The target is an ASCH domain-containing protein from a Candidatus Bathyarchaeota archaeon.

Target sequence: MTEENYAFILLCDEKWWNKLCEHNRKNQNKTHSFVRRNLRGPLKAEKLLFYVKSPVKQIRGTADFVERVAGDSEKLWRKYGSETCLENFKEYQGFLHGSEKATFVRFKNFRELENPIPAKTMKKVLGVLKVPRGGKYINRETTEQLAV

Starting binder sequence: SEREFYRLLKKIADTIGREAAKEIYNALFHEPETDDSSDDDDSVLRELKSALEKVKDKLSPEDKRELRRLLEKIFRENFPGDEEMIRKIVSILQ

Predicted starting complex, target first:
């Protein structure tokens, strides 16, 4: 879309990251979803970068952003639940803490990086002391400097 | 700029209290260590509103305007497309 919003760094925990990797290996579906409780995350980007939080502290993967959809949690599960690494509706409801609303960040062409990017390198390239908890947009130039 | 934000947090620490500044910083940057934690946008909003409520009446009008400006910038860079939330956060500093 725009050069300023070329990529979005999504922060995720290692447990979710491992489930995504496993889900990608097992399923024949090329589209995945990252679920969030609130209407947030990237609205528009071309790429997602997956930063796996402590103790890993690395960007370990990339994907192509498809869209952000938000709405009724049950309707979204019926439509996109198979794109998640959540095994059933009960797990999904537990993840949402009973919220009636959900946000799905859909992506495709998920790829694990051969050479993960350490947090120290990421912070240096971004020019930041720390990435905010909610994630961060980065432009195309910065994305290319990360060699992703 | 991130440097401007840290400078203002230091001033808040010196004039109001170290805990107040720490709470604002942690709402934006603290990574919880448990993998059960749904450290999400809801946590950021809730924690930040709580921290801002504690300082809003102790800030000079000038410092309030500067904090509002810096928070707006941070939120637009990190929570794009949620202008209503940005407005709610900054309205605490009116």
């Amino acid at each position: 879309m725009t050069e300023e919003n070329y990529a979005f760094i999504l922060l995720c925990d290692e447990k979710w990251w491992n489930k995504l990797c496993e889900h990608n290996r097992k399923n024949q579906n090329k589209t995945h979803s990252f679920v969030r409780r609130n209407l947030r995350g990237p609205l528009k980007a071309e790429k997602l970068l997956f930063y796996v939080k402590s103790p890993v502290k690395q960007i370990r993967g990339t994907a192509d952003f498809v869209e952000r959809v938000a709405g009724d949690s049950e309707k979204l599960w019926r439509k996109y639940g198979s794109e998640t690494c959540l095994e059933n509706f009960k797990e999904y409801q537990g993840f949402l803490h009973g919220s009636e609303k959900a946000t799905f960040v859909r992506f495709k062409n998920f790829r694990e990086l051969e050479n993960p990017i350490p947090a120290k390198t990421m912070k240096k390239v971004l020019g930041v002391l720390k990435v905010p908890r909610g994630g961060k947009y980065i432009n195309r130039e910065t994305t290319e400097q990360l060699a992703v | 700029s991130e440097r401007e934000f840290y400078r203002l947090l230091k001033k808040i620490a010196d004039t109001i209290g170290r805990e107040a500044a720490k709470e604002i910083y942690n709402a934006l940057f603290h990574e919880p260590e448990t993998d059960d934690s749904s450290d999400d946008d809801d946590s950021v909003l809730r924690e930040l509103k709580s921290a801002l409520e504690k300082v809003k009446d102790k800030l000079s009008p000038e410092d309030k305007r500067e904090l509002r400006r810096l928070l707006e910038k941070i939120f637009r860079e990190n929570f794009p497309g949620d202008e209503e939330m940005i407005r709610k956060i900054v309205s605490i500093l009116q």

Every structure and binding effect described here is a prediction drawn from modelled interfaces, and none has been measured.

## Candidate 1: A27E

In the starting design, the initial reference, A27 lies in binder helix 2 and hydrogen-bonds through its backbone to target R133. The predicted verdict on A27E is that binding worsens greatly. The candidate has no reliable pose. An acid might seem a natural partner for arginine, but the original bond uses the main chain, and a larger, charged side chain may disturb its geometry.

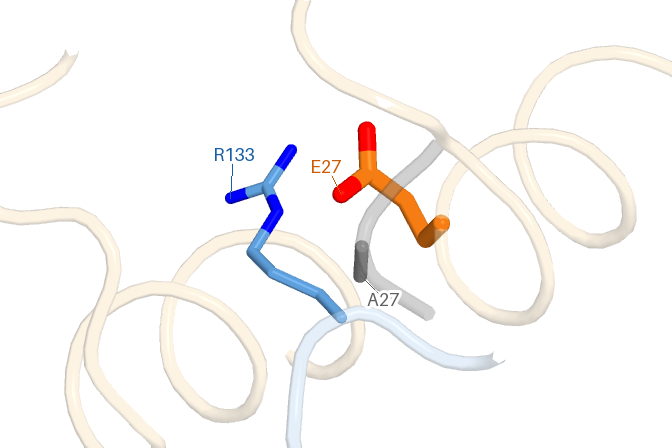
A27E beside target R133, with the old side chain in gray, the new one in orange and target residues in blue. Dashes in these pictures mark polar contacts in a single prediction; the description keeps to bonds found in a majority of the models.

## Candidate 2: D41W and V44D

Both replacements fall in binder helix 3. D41 forms salt bridges with target R36 and R40 and rests against N38, while V44 packs against R133. In the model, the pair seems highly unfavorable to binding. No dependable complex emerges. Tryptophan cannot supply the salt bridges, and aspartate removes a nonpolar contact, so either could be responsible.

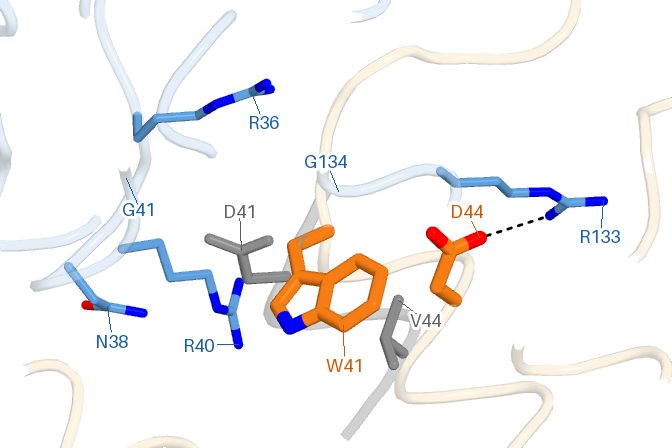
D41W and V44D with target R36, N38, R40 and R133.

## Candidate 3: E31F

E31, in the long loop after binder helix 2, lies against target K53. Swap in E31F and the binder is predicted to end up much weaker. Its placement becomes uncertain, plausibly because a bulky, uncharged ring suits this lysine-bearing surface less well than an acid does.

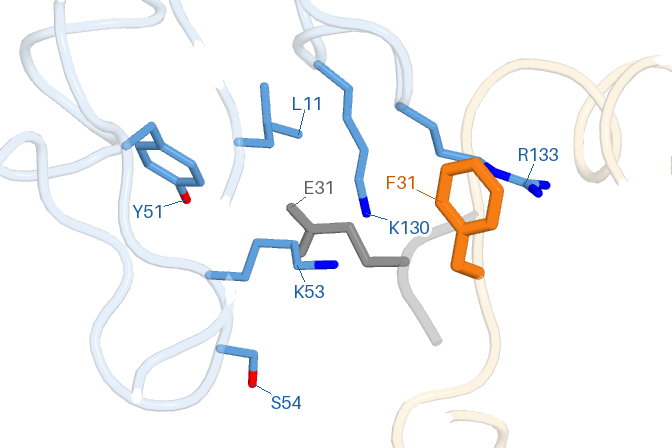
E31F laid onto the reference pose, near target Y51, K53, S54 and K130.

## Candidate 4: A27D

A27D puts a shorter acid at the binder position whose backbone bonds to target R133. It yields a binder expected to grip far less firmly than the reference. The model again cannot place it with confidence. Since both acids fare alike, the difficulty may be negative charge here, or simply the loss of a small, helix-favoring alanine.

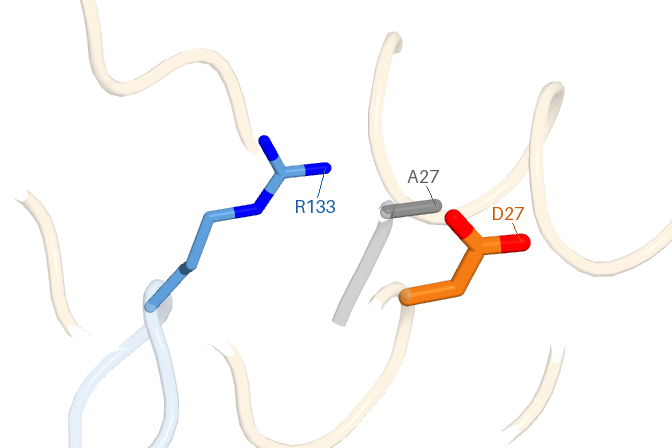
A27D beside target R133.

## Candidate 5: L28E

Binder L28, at the end of helix 2, shares a main-chain hydrogen bond with target R133. For L28E, the computed verdict is much poorer binding. No credible pose results. Glutamate could make the same backbone bond, so the contacts do not explain the loss, although leucine may help hold the helix in place.

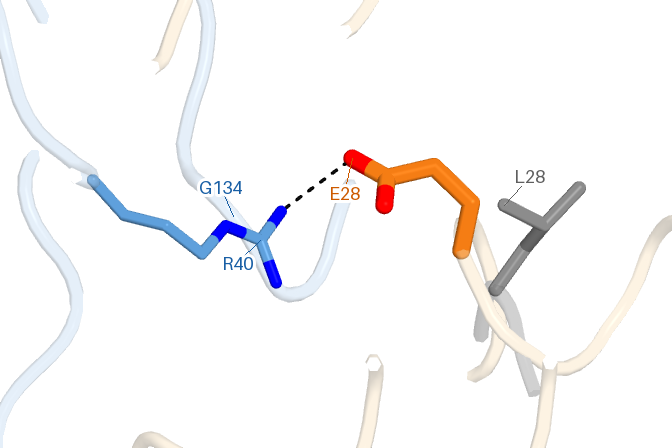
L28E with target R40 and G134.

## Candidate 6: F29P and G81L

Both are binder loop positions: F29 packs against target K130 and P132, and G81 only grazes R68. Placed in the reference, F29P and G81L appear strongly unfavorable to predicted binding. The binding mode is left unresolved. Proline removes the aromatic surface and constrains the backbone, while leucine restricts a flexible glycine site, and their effects cannot be separated.

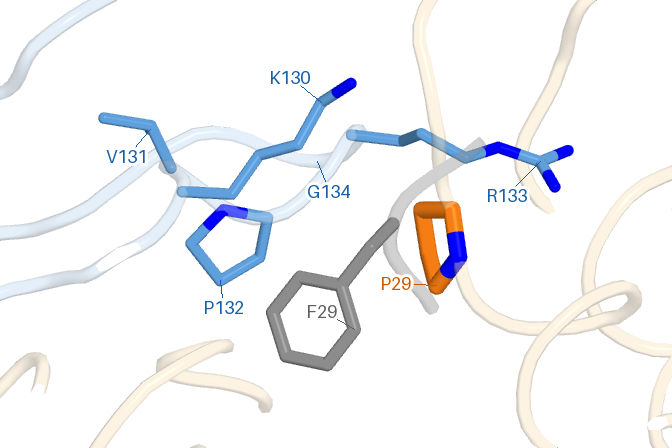
F29P laid onto the reference pose, near target K130, V131, P132 and R133.

## Candidate 7: E2K and G81N

E2, in binder helix 1, touches target L129 and hydrogen-bonds to its backbone, whereas G81 has only marginal contact with R68. With E2K and G81N swapped in, the modelled binder ends up weaker. It finds no well-defined position on the target. Lysine may be unwelcome so near target K130, but a contribution from G81N cannot be excluded.

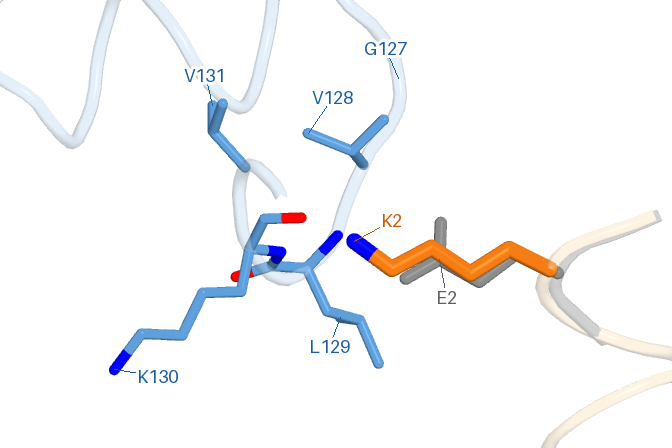
E2K laid onto the reference pose, near target V128, L129 and K130.

## Candidate 8: E47L

E47, in binder helix 3, forms a salt bridge with target R133. E47L yields a far looser predicted grip than the reference has. The complex can no longer be modelled reliably. Leucine cannot pair with arginine, which suggests that acidic character here helps this design settle around R133.

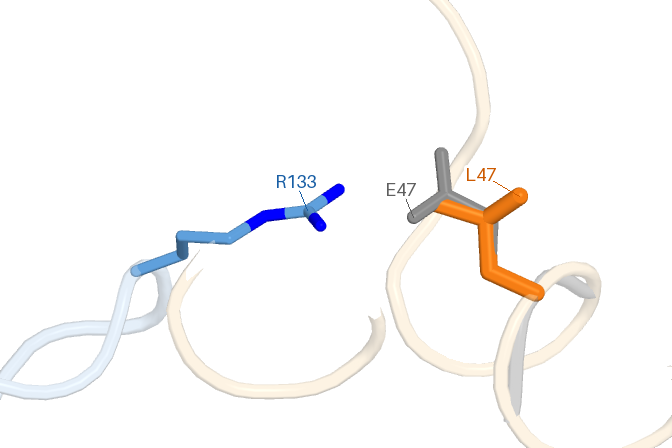
E47L laid onto the reference pose, beside target R133.

## Candidate 9: N26R and G81M

N26 in binder helix 2 scarcely reaches target R133, just as G81 scarcely reaches R68. The predicted verdict on N26R with G81M is that binding holds about steady, so the reference is retained.

Binder R26 bonds to R133 through its backbone, and M81 brushes target L39 and R40. The salt bridge to R40 passes from binder D41 to D42. Binder P80 gains packing against target G41 and P42, while M85 loses its contact with R40. These changes may roughly cancel. Position 81 evidently can accept a large side chain, at least alongside N26R.

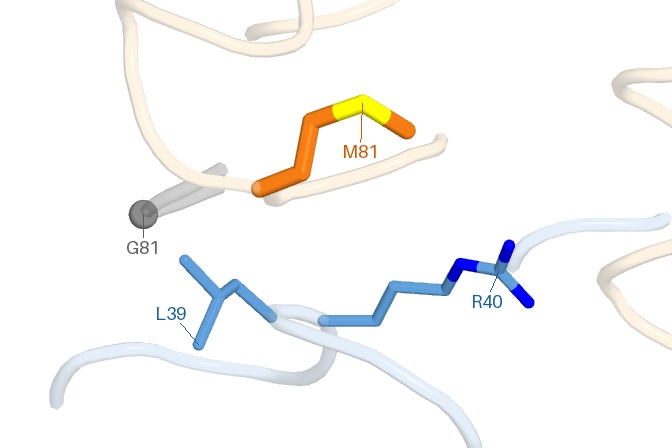
G81M near target L39 and R40, with the old binder laid onto the new pose.

## Candidate 10: E31L and V44A

In the reference, the binder's loop residue E31 contacts target K53, and V44 in helix 3 contacts R133. Together, E31L and V44A seem very unfavorable to computed binding. No trustworthy pose is obtained. The result echoes E31F and is consistent with a preference for an acid at position 31, though trimming V44 may also cost packing.

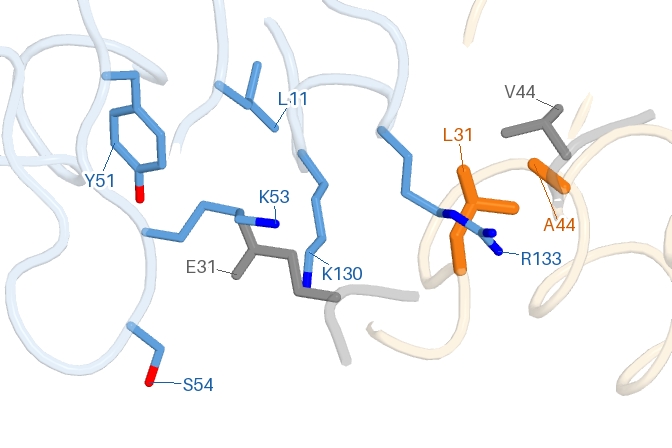
E31L and V44A laid onto the reference pose, near target Y51, K53, K130 and R133.

## Candidate 11: F29M and S43D

Binder F29 rests on target K130 and P132, while S43 in helix 3 makes only glancing contact with R133. Introduce F29M and S43D, and a weaker binder is expected. Its orientation on the target is uncertain. Flexible methionine may substitute poorly for a flat ring against proline, but neither this candidate nor the one carrying F29P isolates position 29.

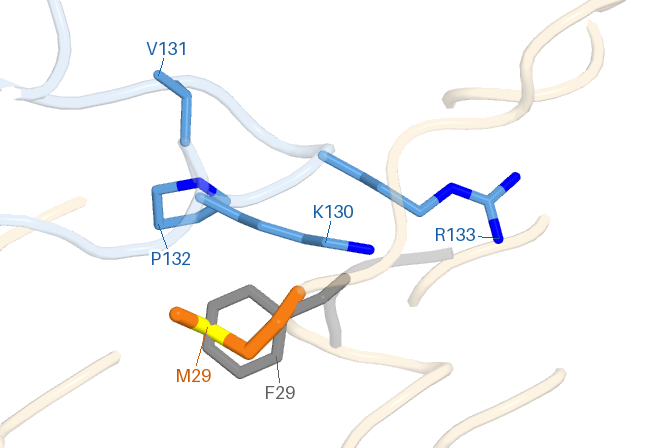
F29M with target K130, V131, P132 and R133.

## Candidate 12: T15K

T15 lies in binder helix 1 and makes no lasting contact with the target. T15K yields a binder predicted to grip far more firmly, and it becomes the reference.

K15 also has no stable contact with the target. Elsewhere in the binder, E2 gains a hydrogen bond to the backbone of target K130, Y25 packs against K130, and E31 bonds to the backbone of S54, while D41 loses its salt bridge with R40. The effect is presumably indirect. Lysine favors helices more than threonine does and may steady the fold, but the contacts do not establish a mechanism.

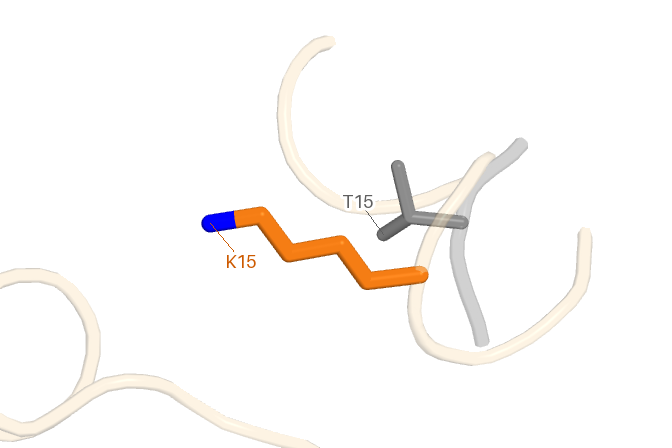
T15K, with no target residue close enough to be drawn.

## Candidate 13: E2Q and E77N

Binder E2 now hydrogen-bonds to the backbones of target L129 and K130 and packs against L129. E77, in helix 4, forms a salt bridge with target K136 and a main-chain bond with Y137. The modelled verdict on E2Q with E77N is improved binding, and both are carried forward.

Q2 keeps the hydrogen bonds but not the packing, so these bonds apparently need no negative charge. N77 gives up the salt bridge, keeps the main-chain bond, and adds packing on Y137 and a side-chain bond to its backbone. In the long loop, binder H30 meets R133, and E31 exchanges bonds with target Y51 and S54 for a salt bridge with K123 and a bond to the V131 backbone. Either the closer fit at Y137 or the shifted loop could account for the gain, and neither replacement can be credited alone.

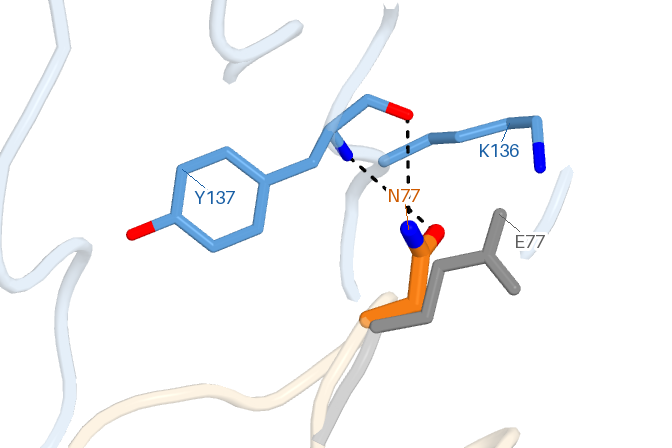
E77N with target K136 and Y137.

## Candidate 14: E31D and D39W

Binder E31 now pairs with target K123, packs against K130 and V131, and bonds to the V131 backbone. D39, further along the loop, pairs with R133 and bonds through its backbone to K53. Added to the reference, E31D and D39W seem favorable to predicted binding, and this candidate becomes the new reference.

D31 retains only the K123 salt bridge. W39 keeps the backbone bond to K53, packs against K53 and R133, and hydrogen-bonds to the R133 backbone. Binder F29 shifts from K130 to V131, H30 gains a main-chain bond with V131, and N26 bonds to K130, while the Q2 bond to L129 and the A27 bond to R133 disappear. An indole lying against long basic side chains may outweigh the lost salt bridge at position 39, while aspartate preserves the charge at 31. Their separate contributions remain unknown.

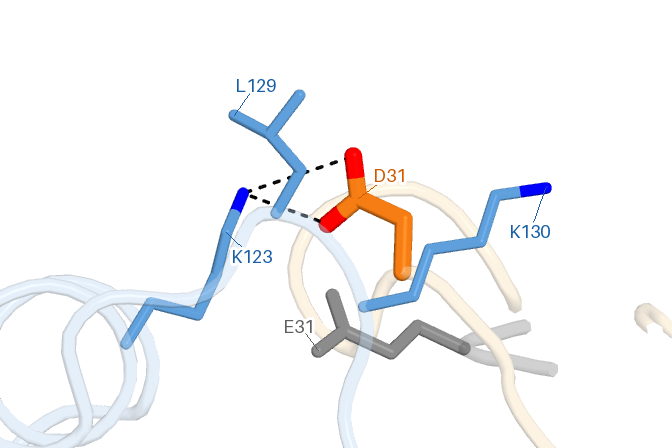
E31D near target K123, L129 and K130, with the old binder laid onto the new pose.

## Candidate 15: E33K

E33, in the binder's long loop, forms a salt bridge with target K123, packs against K120 and K123, and bonds through its backbone to K57. Swap in E33K and the predicted result is a much weaker binder, so the reference stands.

K33 keeps only a faint contact with K57. Binder F29 and H30 lose hold of target V131, which the return of the Q2, A27 and E47 contacts with L129 and R133 does not offset. Reversing the charge among target lysines probably repels the loop and dislodges its neighboring segment.

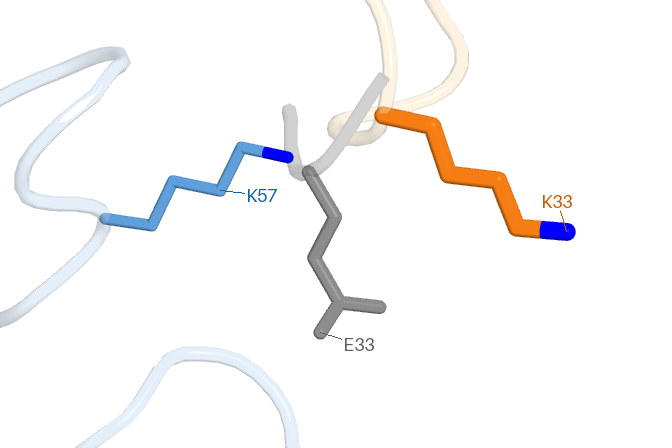
E33K near target K57, with the old binder laid onto the new pose.

## The resulting design

The best design is candidate 14, carrying E2Q, T15K, E31D, D39W and E77N. It has a confidently modelled interface and is predicted to bind far better than the starting design.

Final binder sequence: SQREFYRLLKKIADKIGREAAKEIYNALFHDPETDDSSWDDDSVLRELKSALEKVKDKLSPEDKRELRRLLEKIFRNNFPGDEEMIRKIVSILQ

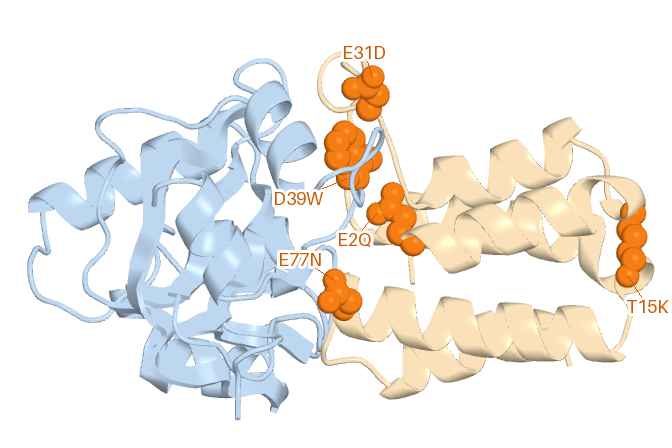
The whole final complex, with the target in pale blue, the binder in pale orange and side chains that differ from the start as orange spheres.

The predictions favor a binder that wraps around the target loop from K130 to G135, especially R133. Binder N26, L28, H30 and N78 provide backbone hydrogen bonds there, while F29, W39 and V44 provide aromatic or nonpolar packing. At the margins, neutral amides suit positions 2 and 77, at least together, and P80 packs against target F8, G41, P42 and Y137. Lysine is favored at position 15, away from the interface.

Acids are favored opposite the target's basic patches: binder D31 and E33 at K123, D35 at R133, D36 at K57, and D40, D41, D42 and D82 at R36, R37 and R40. Negative charge is not useful everywhere, however. The single replacements argue against acids at 27, glutamate at 28, phenylalanine at 31, lysine at 33 and, in the starting design, leucine at 47. The paired replacements counsel more tentatively against lysine at 2, leucine at 31, and giving up F29, D41 or V44.